Q: How does a binder cover a greasy helix face while also satisfying the acids and lysines around it? That is the problem posed by this site on a DUF4376 domain-containing protein from Pseudomonas.

The target is: MTNSPIKVSYAELELAYGMVSAGQGDVQCFIDPLNGAIYCVDPYGDCSDELPEDFDADACLAIPGKYDFDLGKQLVFDFVLAKQLDYEHVEDMFRRKGAYSHYKAWLLDIGELDDWYAYEAQRTRAELAQWCAENGLTLID

The starting minibinder is: VEFIRAFREVINSDDPEDRALGFFFRFAFKQILRENEDFEDEEGFRQFLSELRRILRSIRRRRRRQ

Predicted starting complex, target first:
């Protein structure tokens, strides 16, 4: 056993995180904690990786998606409160279909969309970095 | 065949054009995810994944031929 930390590229982890977060949640991604290799499994075959012959998902870390970190609707309201924006207006949007589309159109109109994307990216990186630390992984880049 | 590994090869390539394409791909993927946060267009998302895989495979083939 070595003392060398297992390093994981943020660009690769973020891509896997996005795949796990997207669609109907059918994509599962894993990290081998012994070498940092990432594998994504898509039951429809559009983005599946080739697995090792002796692949054991129970021996790997399952990569979380945004709903595992509450980075969906809750993150929206966290931002709205932090920027002292119209909370009740956003609550009304999230009672209707297409909530994120209306929210982002409104943010663009009031000049807050770039700040929102920066906030989202920062919170996502922070959660993935904490998750890596909790699992003995060193996040790089 | 291999999505994450192909992406890793592209963004770590010695060729700056490959790296630029890899970072553009990363940006485009994030934008498509953001456009589909309301989960209303599963077919469009699947078409994007297929095209993305095709682009990455094309970059890998070009490198192997050099």
């Amino acid at each position: 056993m070595t003392n060398s930390p297992i390093k994981v590229s943020y660009a690769e982890l973020e891509l896997a995180y996005g795949m796990v977060s997207a669609g109907q949640g059918d994509v599962q991604c894993f990290i081998d904690p012994l070498n940092g290799a990432i594998y994504c499994v898509d039951p429809y075959g559009d983005c599946s990786d080739e697995l090792p012959e002796d692949f054991d998902a129970d021996a790997c870390l399952a990569i979380p998606g945004k709903y595992d970190f509450d980075l969906g609707k809750q993150l929206v309201f966290d931002f709205v409160l932090a920027k002292q924006l119209d909370y009740e207006h956003v609550e009304d949007m999230f009672r209707r279909k297409g909530a994120y589309s209306h929210y982002k159109a409104w943010l663009l109109d009031i000049g807050e969309l770039d700040d929102w994307y920066a906030y989202e990216a920062q919170r996502t990186r922070a959660e993935l970095a904490q998750w890596c630390a909790e699992n003995g992984l060193t996040l790089i880049d | 065949v291999e999505f994450i590994r192909a992406f890793r090869e592209v963004i770590n390539s010695d060729d700056p054009e490959d790296r630029a394409l890899g970072f553009f791909f990363r940006f485009a993927f994030k934008q498509i995810l953001r456009e589909n946060e309301d989960f209303e267009d599963e077919e469009g998302f699947r078409q994007f994944l297929s095209e993305l895989r095709r682009i990455l495979r094309s970059i890998r083939r070009r490198r192997r031929r050099q």

A: The binder lays hydrophobic side chains against target Leu15, Met19 and Ala22, with charged residues around the edges. All structures and binding outcomes here are computed, not measured.

Q: What happens when the binder takes R34Y+E40T+R53H?

A: That variant comes out behind the start in the prediction. Originally, Arg34 in helix 2 pairs with target Glu120, while loop residue Glu40 and Arg53 in helix 3 hydrogen-bond to the target's backbone. The variant cannot be placed reliably, so its new contacts are unknown.

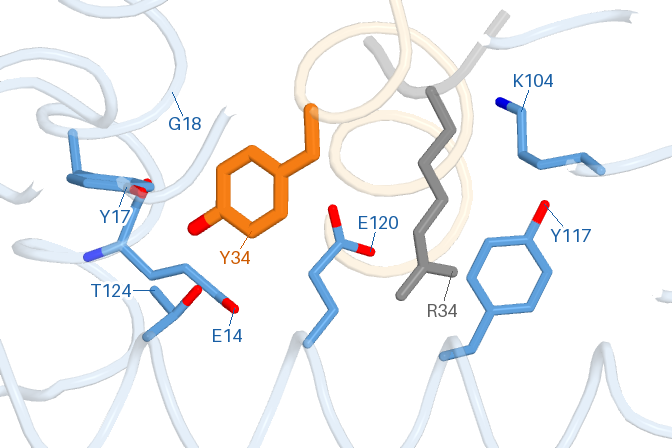
R34Y overlaid on the earlier pose, old side chain gray and new orange, with target Lys104, Tyr117 and Glu120 in blue. Only one of the repeated predictions is pictured each time, with dashes for its possible hydrogen bonds; the discussion ignores those that don't recur across predictions.

Q: And E35R+F39G+E42Y?

A: It comes out about level. Gly39 gives up the loop's packing against target Ala22, Gly23 and Tyr67, while Tyr42 adds hydrogen bonds to target Gly23 and Asp26, perhaps compensating. Arg35 makes no lasting contact. The start remains the running best.

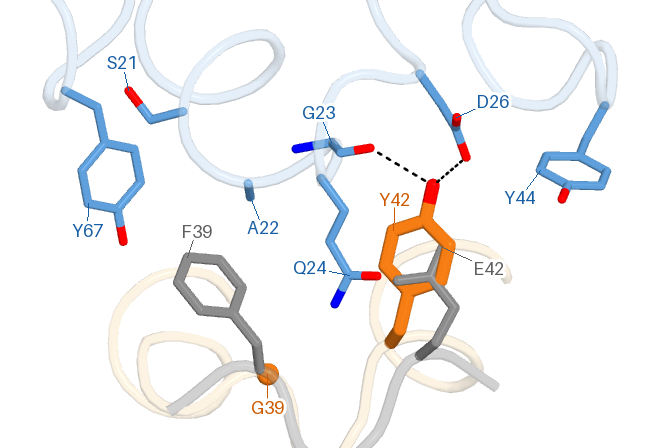
E42Y and F39G near target Ala22, Gly23, Gln24 and Asp26.

Q: What about K30D+D38T+E40W?

A: The prediction puts it behind, without a dependable pose. Binder Lys30 pairs with target Glu14, which aspartate would probably repel. Binder Asp38 hydrogen-bonds to the backbone of target Ala99 through Ser101, a role threonine may fill poorly.

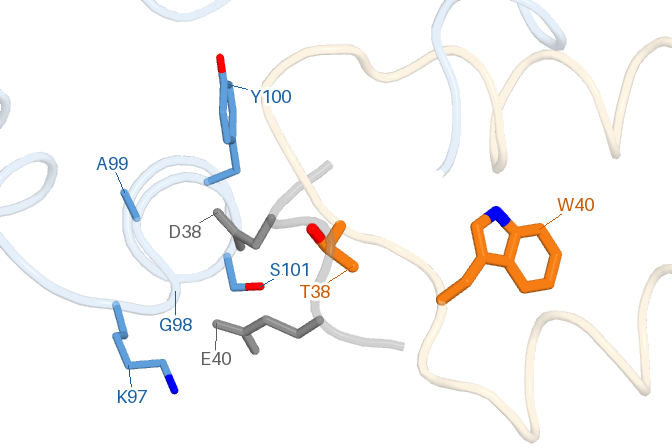
D38T and E40W overlaid on the earlier pose, beside target Gly98 through Ser101.

Q: I11F+E37V+F45N?

A: This comes out behind, its placement uncertain. Binder Ile11 only grazes the target, so likelier costs are losing Glu37's salt bridges to target Lys66 and Lys104, or Phe45's packing against target Ala22.

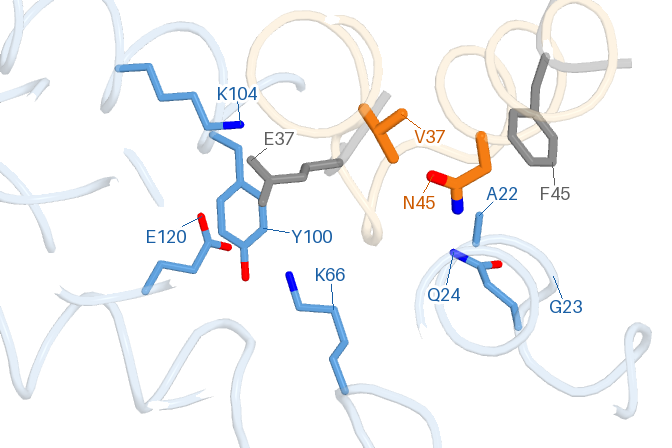
E37V and F45N with target Ala22, Lys66 and Lys104.

Q: How does K30Y+R34Y+R46N fare?

A: It falls behind, with no trustworthy model of the complex. The mutations remove the positive partners of target Glu14, Glu120, Asp42 and Asp46, plausibly spoiling the charge match.

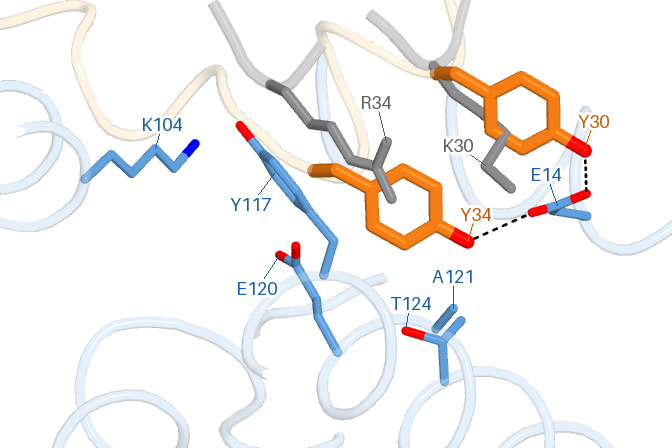
R34Y and K30Y near target Glu14, Tyr117 and Glu120.

Q: And R34H+D38E+R46H?

A: It too lands behind in the prediction, its pose unresolved. Histidine is shorter than arginine and mostly neutral, so may not sustain the salt bridges, while glutamate may overshoot the hydrogen bonds of binder Asp38.

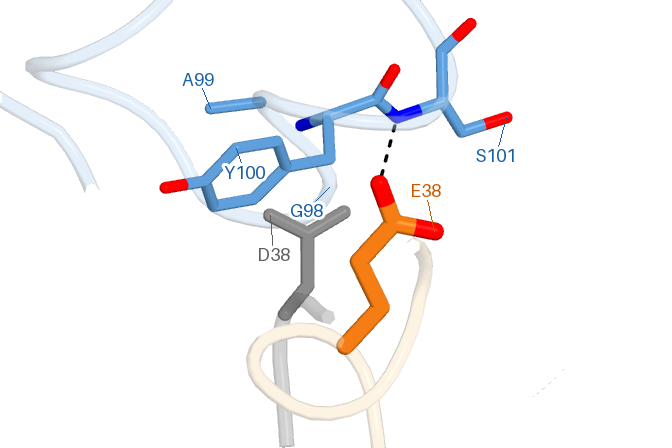
D38E beside target Gly98 through Ser101.

Q: F29L+E37K+F45K?

A: That comes out behind, with no reliable placement. Leucine offers less surface than binder Phe29 to cover target Leu15, Gly18 and Met19. Lys37 would face the target's lysines, and Lys45 would put charge into a nonpolar contact.

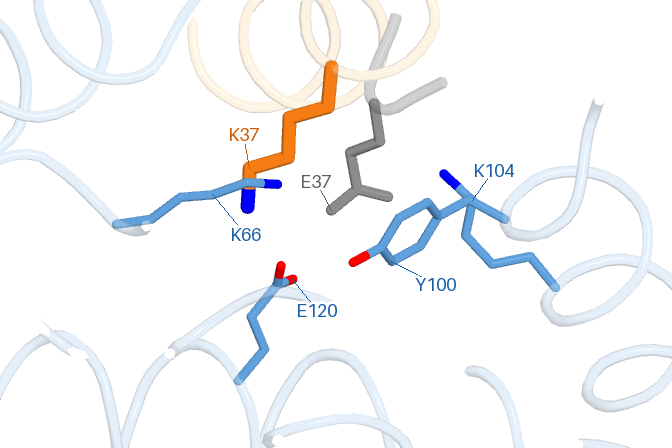
E37K overlaid on the earlier pose, near target Lys66, Lys104 and Glu120.

Q: What does F3I+F39M+R46Y do?

A: The prediction is essentially unchanged, so the start stays. Ile3 keeps only target Met19 of the phenylalanine's partners, and Met39 only target Ala22. Tyr46 loses the salt bridges but still lies against target Tyr44. New packing between binder Phe48 and target Ala22 may offset some losses.

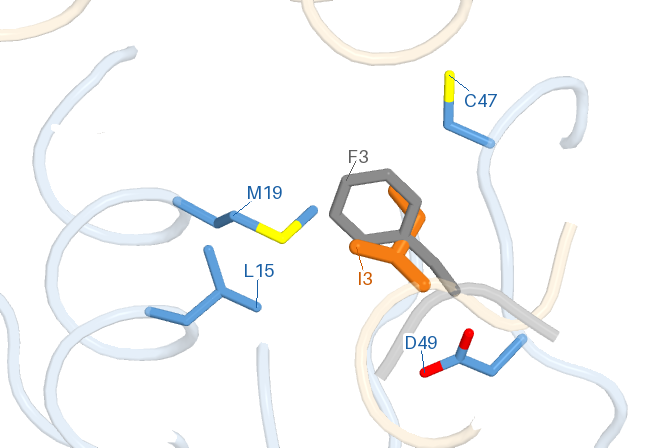
F3I among target Leu15, Met19, Cys47 and Asp49.

Q: N12A+D38P+F45N?

A: It comes out behind, and its position is unclear. Binder Asn12 has no stable contact to lose, but proline cannot reproduce Asp38's side-chain hydrogen bonds, and asparagine probably suits target Ala22 less than phenylalanine does.

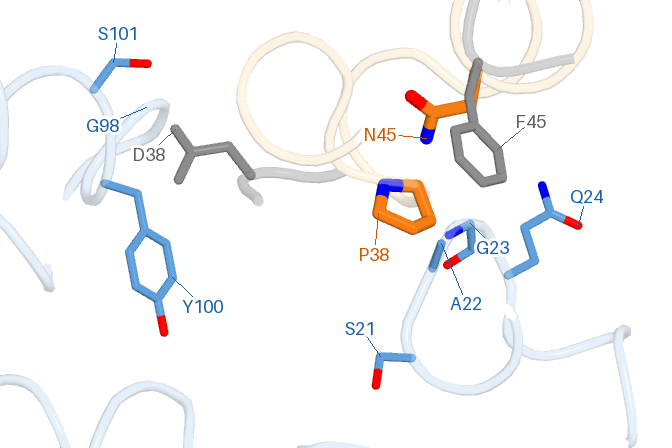
D38P and F45N overlaid on the earlier pose, near target Ala22, Tyr100 and Ser101.

Q: And R5Q+L33Y+F39G?

A: This variant comes out ahead in the prediction and becomes the running best. In helix 2, Leu33 touches only target Gly18, whereas Tyr33 lies against target Ser21 and Ala22 and hydrogen-bonds to Lys66. A ring with a polar tip seems suited to that boundary. In helix 1, Gln5 hydrogen-bonds with target Asp49 and Glu50, where arginine merely brushed Asp49. Gly39 loses its contacts, and no mutation can be credited alone.

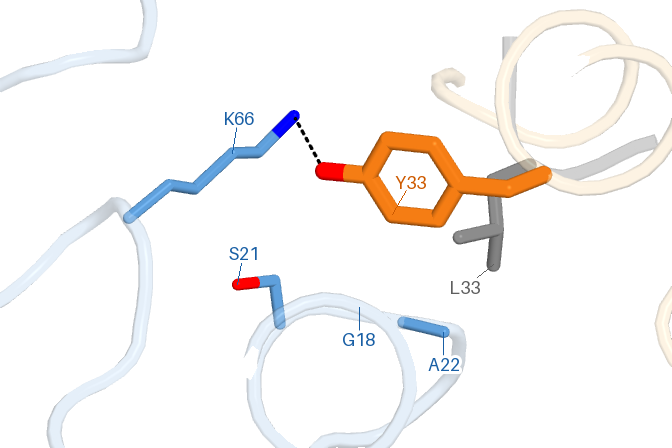
L33Y with target Gly18, Ser21, Ala22 and Lys66.

Q: From there, what about E2G+E35K+E37G?

A: It comes out far ahead in the prediction, and all three mutations join the running best. Gly2 removes an acid beside target Glu50. Gly37 removes one near target Glu120, though it sacrifices the lysine salt bridges. Lys35 makes no lasting contact. The binder shifts: its Asp38 now pairs with target Lys66, and its Phe3 and Arg8 hydrogen-bond to the backbone of target Cys47 and Ile38, respectively. Less repulsion and a more flexible loop may together allow this fit.

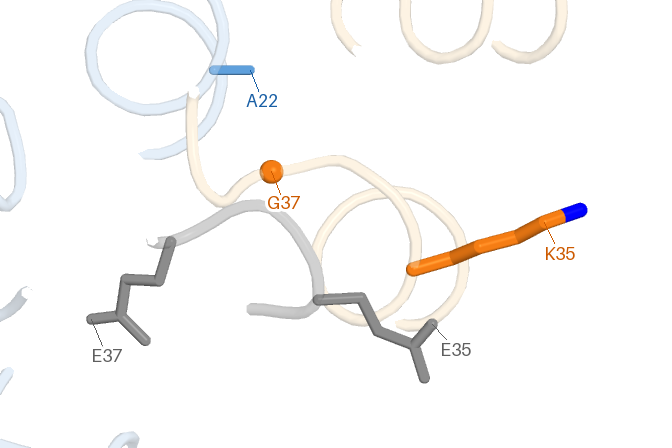
E37G and E35K with target Ala22, the old binder overlaid on the new pose.

Q: K30N+E40P+R53E?

A: It falls far behind the new running best, with no credible pose. Binder Lys30 now hardly reaches target Glu14, but proline may disrupt Glu40's hold on target Tyr100, and Glu53 would turn a salt bridge with target Asp46 into repulsion.

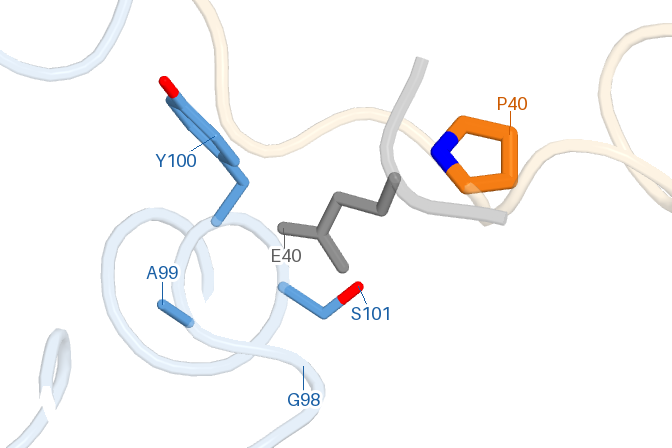
E40P overlaid on the earlier pose, beside target Gly98 and Tyr100.

Q: How about G37V+G39H+R46Q?

A: The prediction places it behind. Yet glancing contacts become firmer: Val37 rests on target Ser21 and Ala22, His39's backbone hydrogen-bonds to target Gln24, and Gln46 bonds to target Tyr44. Binder Asp38 does lose its bond to target Tyr67, but the contacts do not clearly explain the result.

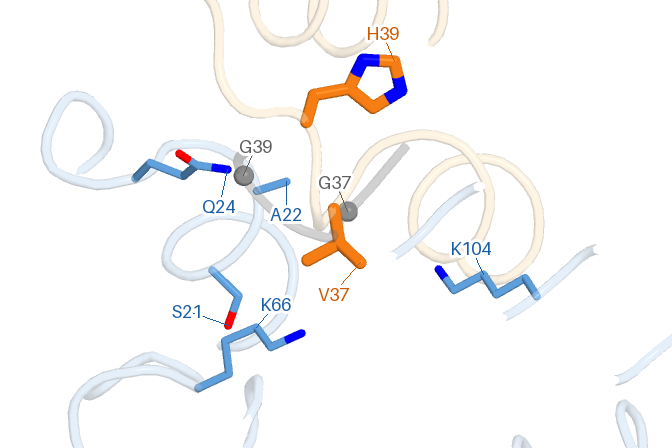
G37V and G39H near target Ser21, Ala22 and Gln24.

Q: D38E+R46K+L49V?

A: This comes out far behind and cannot be positioned with confidence. Binder Asp38 bridges target Lys66 and Lys104, Leu49 rests on target Asp42 and Tyr44, and Arg46 makes little contact. Every charge is preserved, suggesting that length and shape matter.

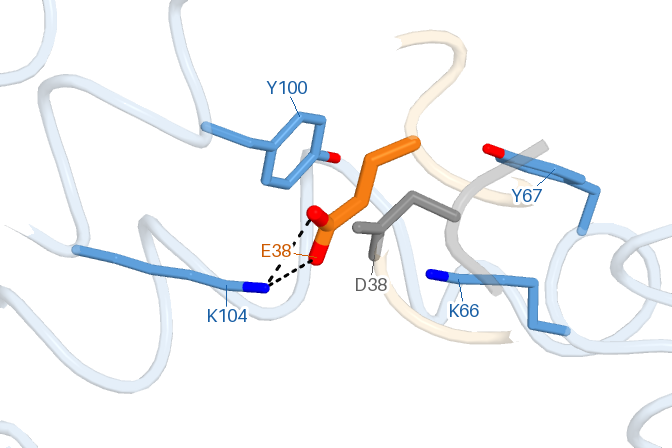
D38E among target Lys66, Tyr67, Tyr100 and Lys104.

Q: And F3Y+I4L+R34Q?

A: It ends up far behind, with no settled pose. Phe3 covers target Leu15 and Met19, and Ile4 fits among target Leu15, Ala16, Ile38 and Cys40, where an added hydroxyl or different branching may fit badly. Glutamine may also lose Arg34's packing against target Tyr117.

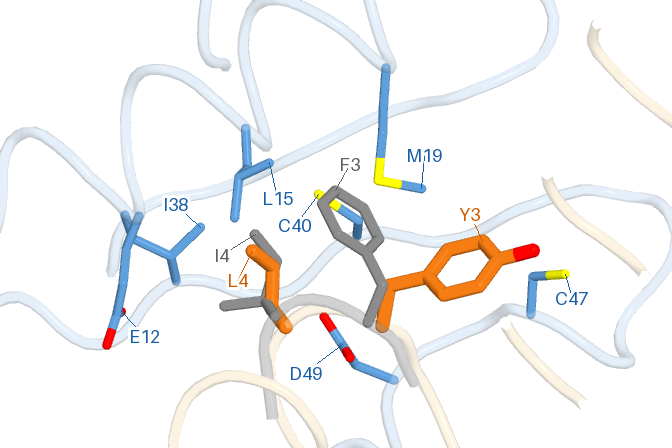
I4L and F3Y with target Leu15, Met19, Ile38 and Cys40.

Q: What of R8H+E40A+R53Q?

A: The prediction leaves it far behind, its geometry uncertain. The replaced arginines pair with target Glu12 and Asp46, and binder Glu40 bonds to the backbone of target Tyr100. Losing these anchors is a plausible cause.

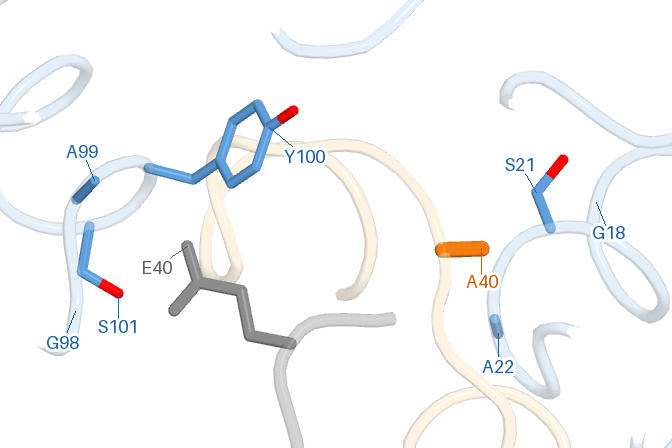
E40A overlaid on the earlier pose, near target Gly98 and Tyr100.

Q: F3N+R26K+R53S?

A: That comes out far behind, without a reliable structure. Asn3 would bring a polar group to target Leu15 and Met19, and Ser53 cannot form a salt bridge with target Asp46. Lys26 keeps its charge, though perhaps not arginine's reach to target Glu14.

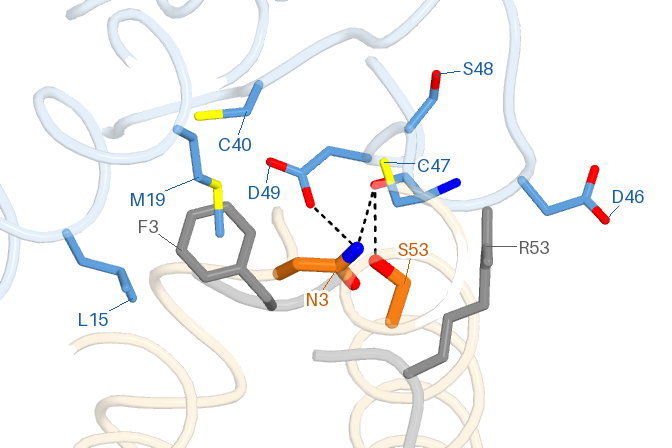
F3N and R53S with target Leu15, Met19 and Asp46.

Q: How does R8K+R26F+D38Q compare?

A: It trails far behind in the prediction, and its contacts cannot be assigned. Phe26 and Gln38 remove the charges that meet target Glu14, Lys66 and Lys104. Lys8 may be unable to engage both target Glu12 and Ile38 as arginine does.

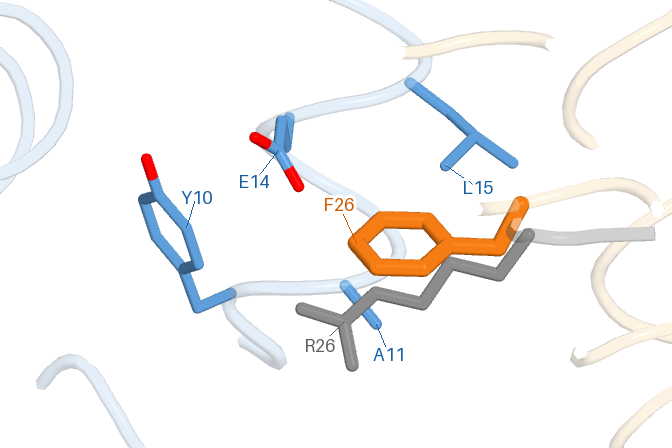
R26F overlaid on the earlier pose, beside target Ala11 and Glu14.

Q: And N36G+D38Y+E40W?

A: It comes out far behind, with no convincing placement. Binder Asn36 only skims target Ala22. Bulky rings replacing the loop's acids would remove the salt bridges to the target's lysines and might crowd its Tyr100.

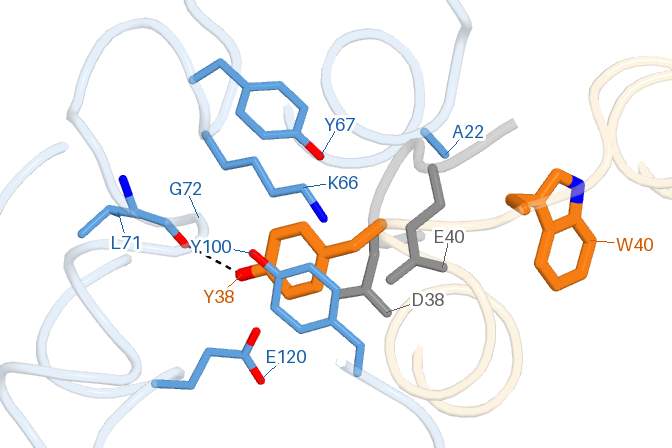
D38Y and E40W near target Lys66, Tyr67 and Tyr100.

Q: Which design is best overall?

A: The one carrying R5Q+L33Y+F39G and E2G+E35K+E37G, which comes out far ahead of the start with a confidently predicted interface.

Its sequence is: VGFIQAFREVINSDDPEDRALGFFFRFAFKQIYRKNGDGEDEEGFRQFLSELRRILRSIRRRRRRQ

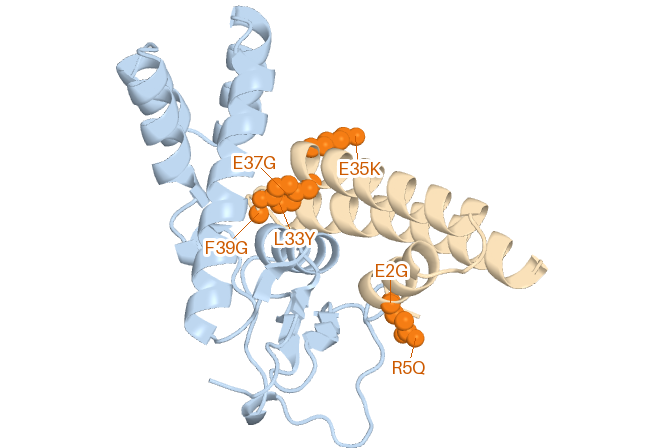
The final complex, target pale blue and binder pale orange, with side chains that differ from the start as orange spheres.

Q: So what does this target want from a binder?

A: The predictions favor a hydrophobic center. Binder Phe3, Ile4, Phe7 and Phe29 surround target Leu15, Phe45 and Phe48 cover target Ala22, and Leu49 meets target Tyr44. At the margins, they favor Tyr33 beside target Ser21 and Gln5 beside target Asp49.

They also favor matched charges: binder Arg8, Arg26 and Arg53 facing target Glu12, Glu14 and Asp46, and a short acid, Asp38, between target Lys66 and Lys104. Binder Arg34 and Glu40 hold target Tyr117 and Tyr100, with glycines at loop positions 37 and 39.

Because the mutations come in groups, individual roles remain inferences. Still, the predictions argue against acids facing target acids, polar groups in the hydrophobic center, stripping the paired arginines, and bulky or rigid replacements at binder positions 38 and 40.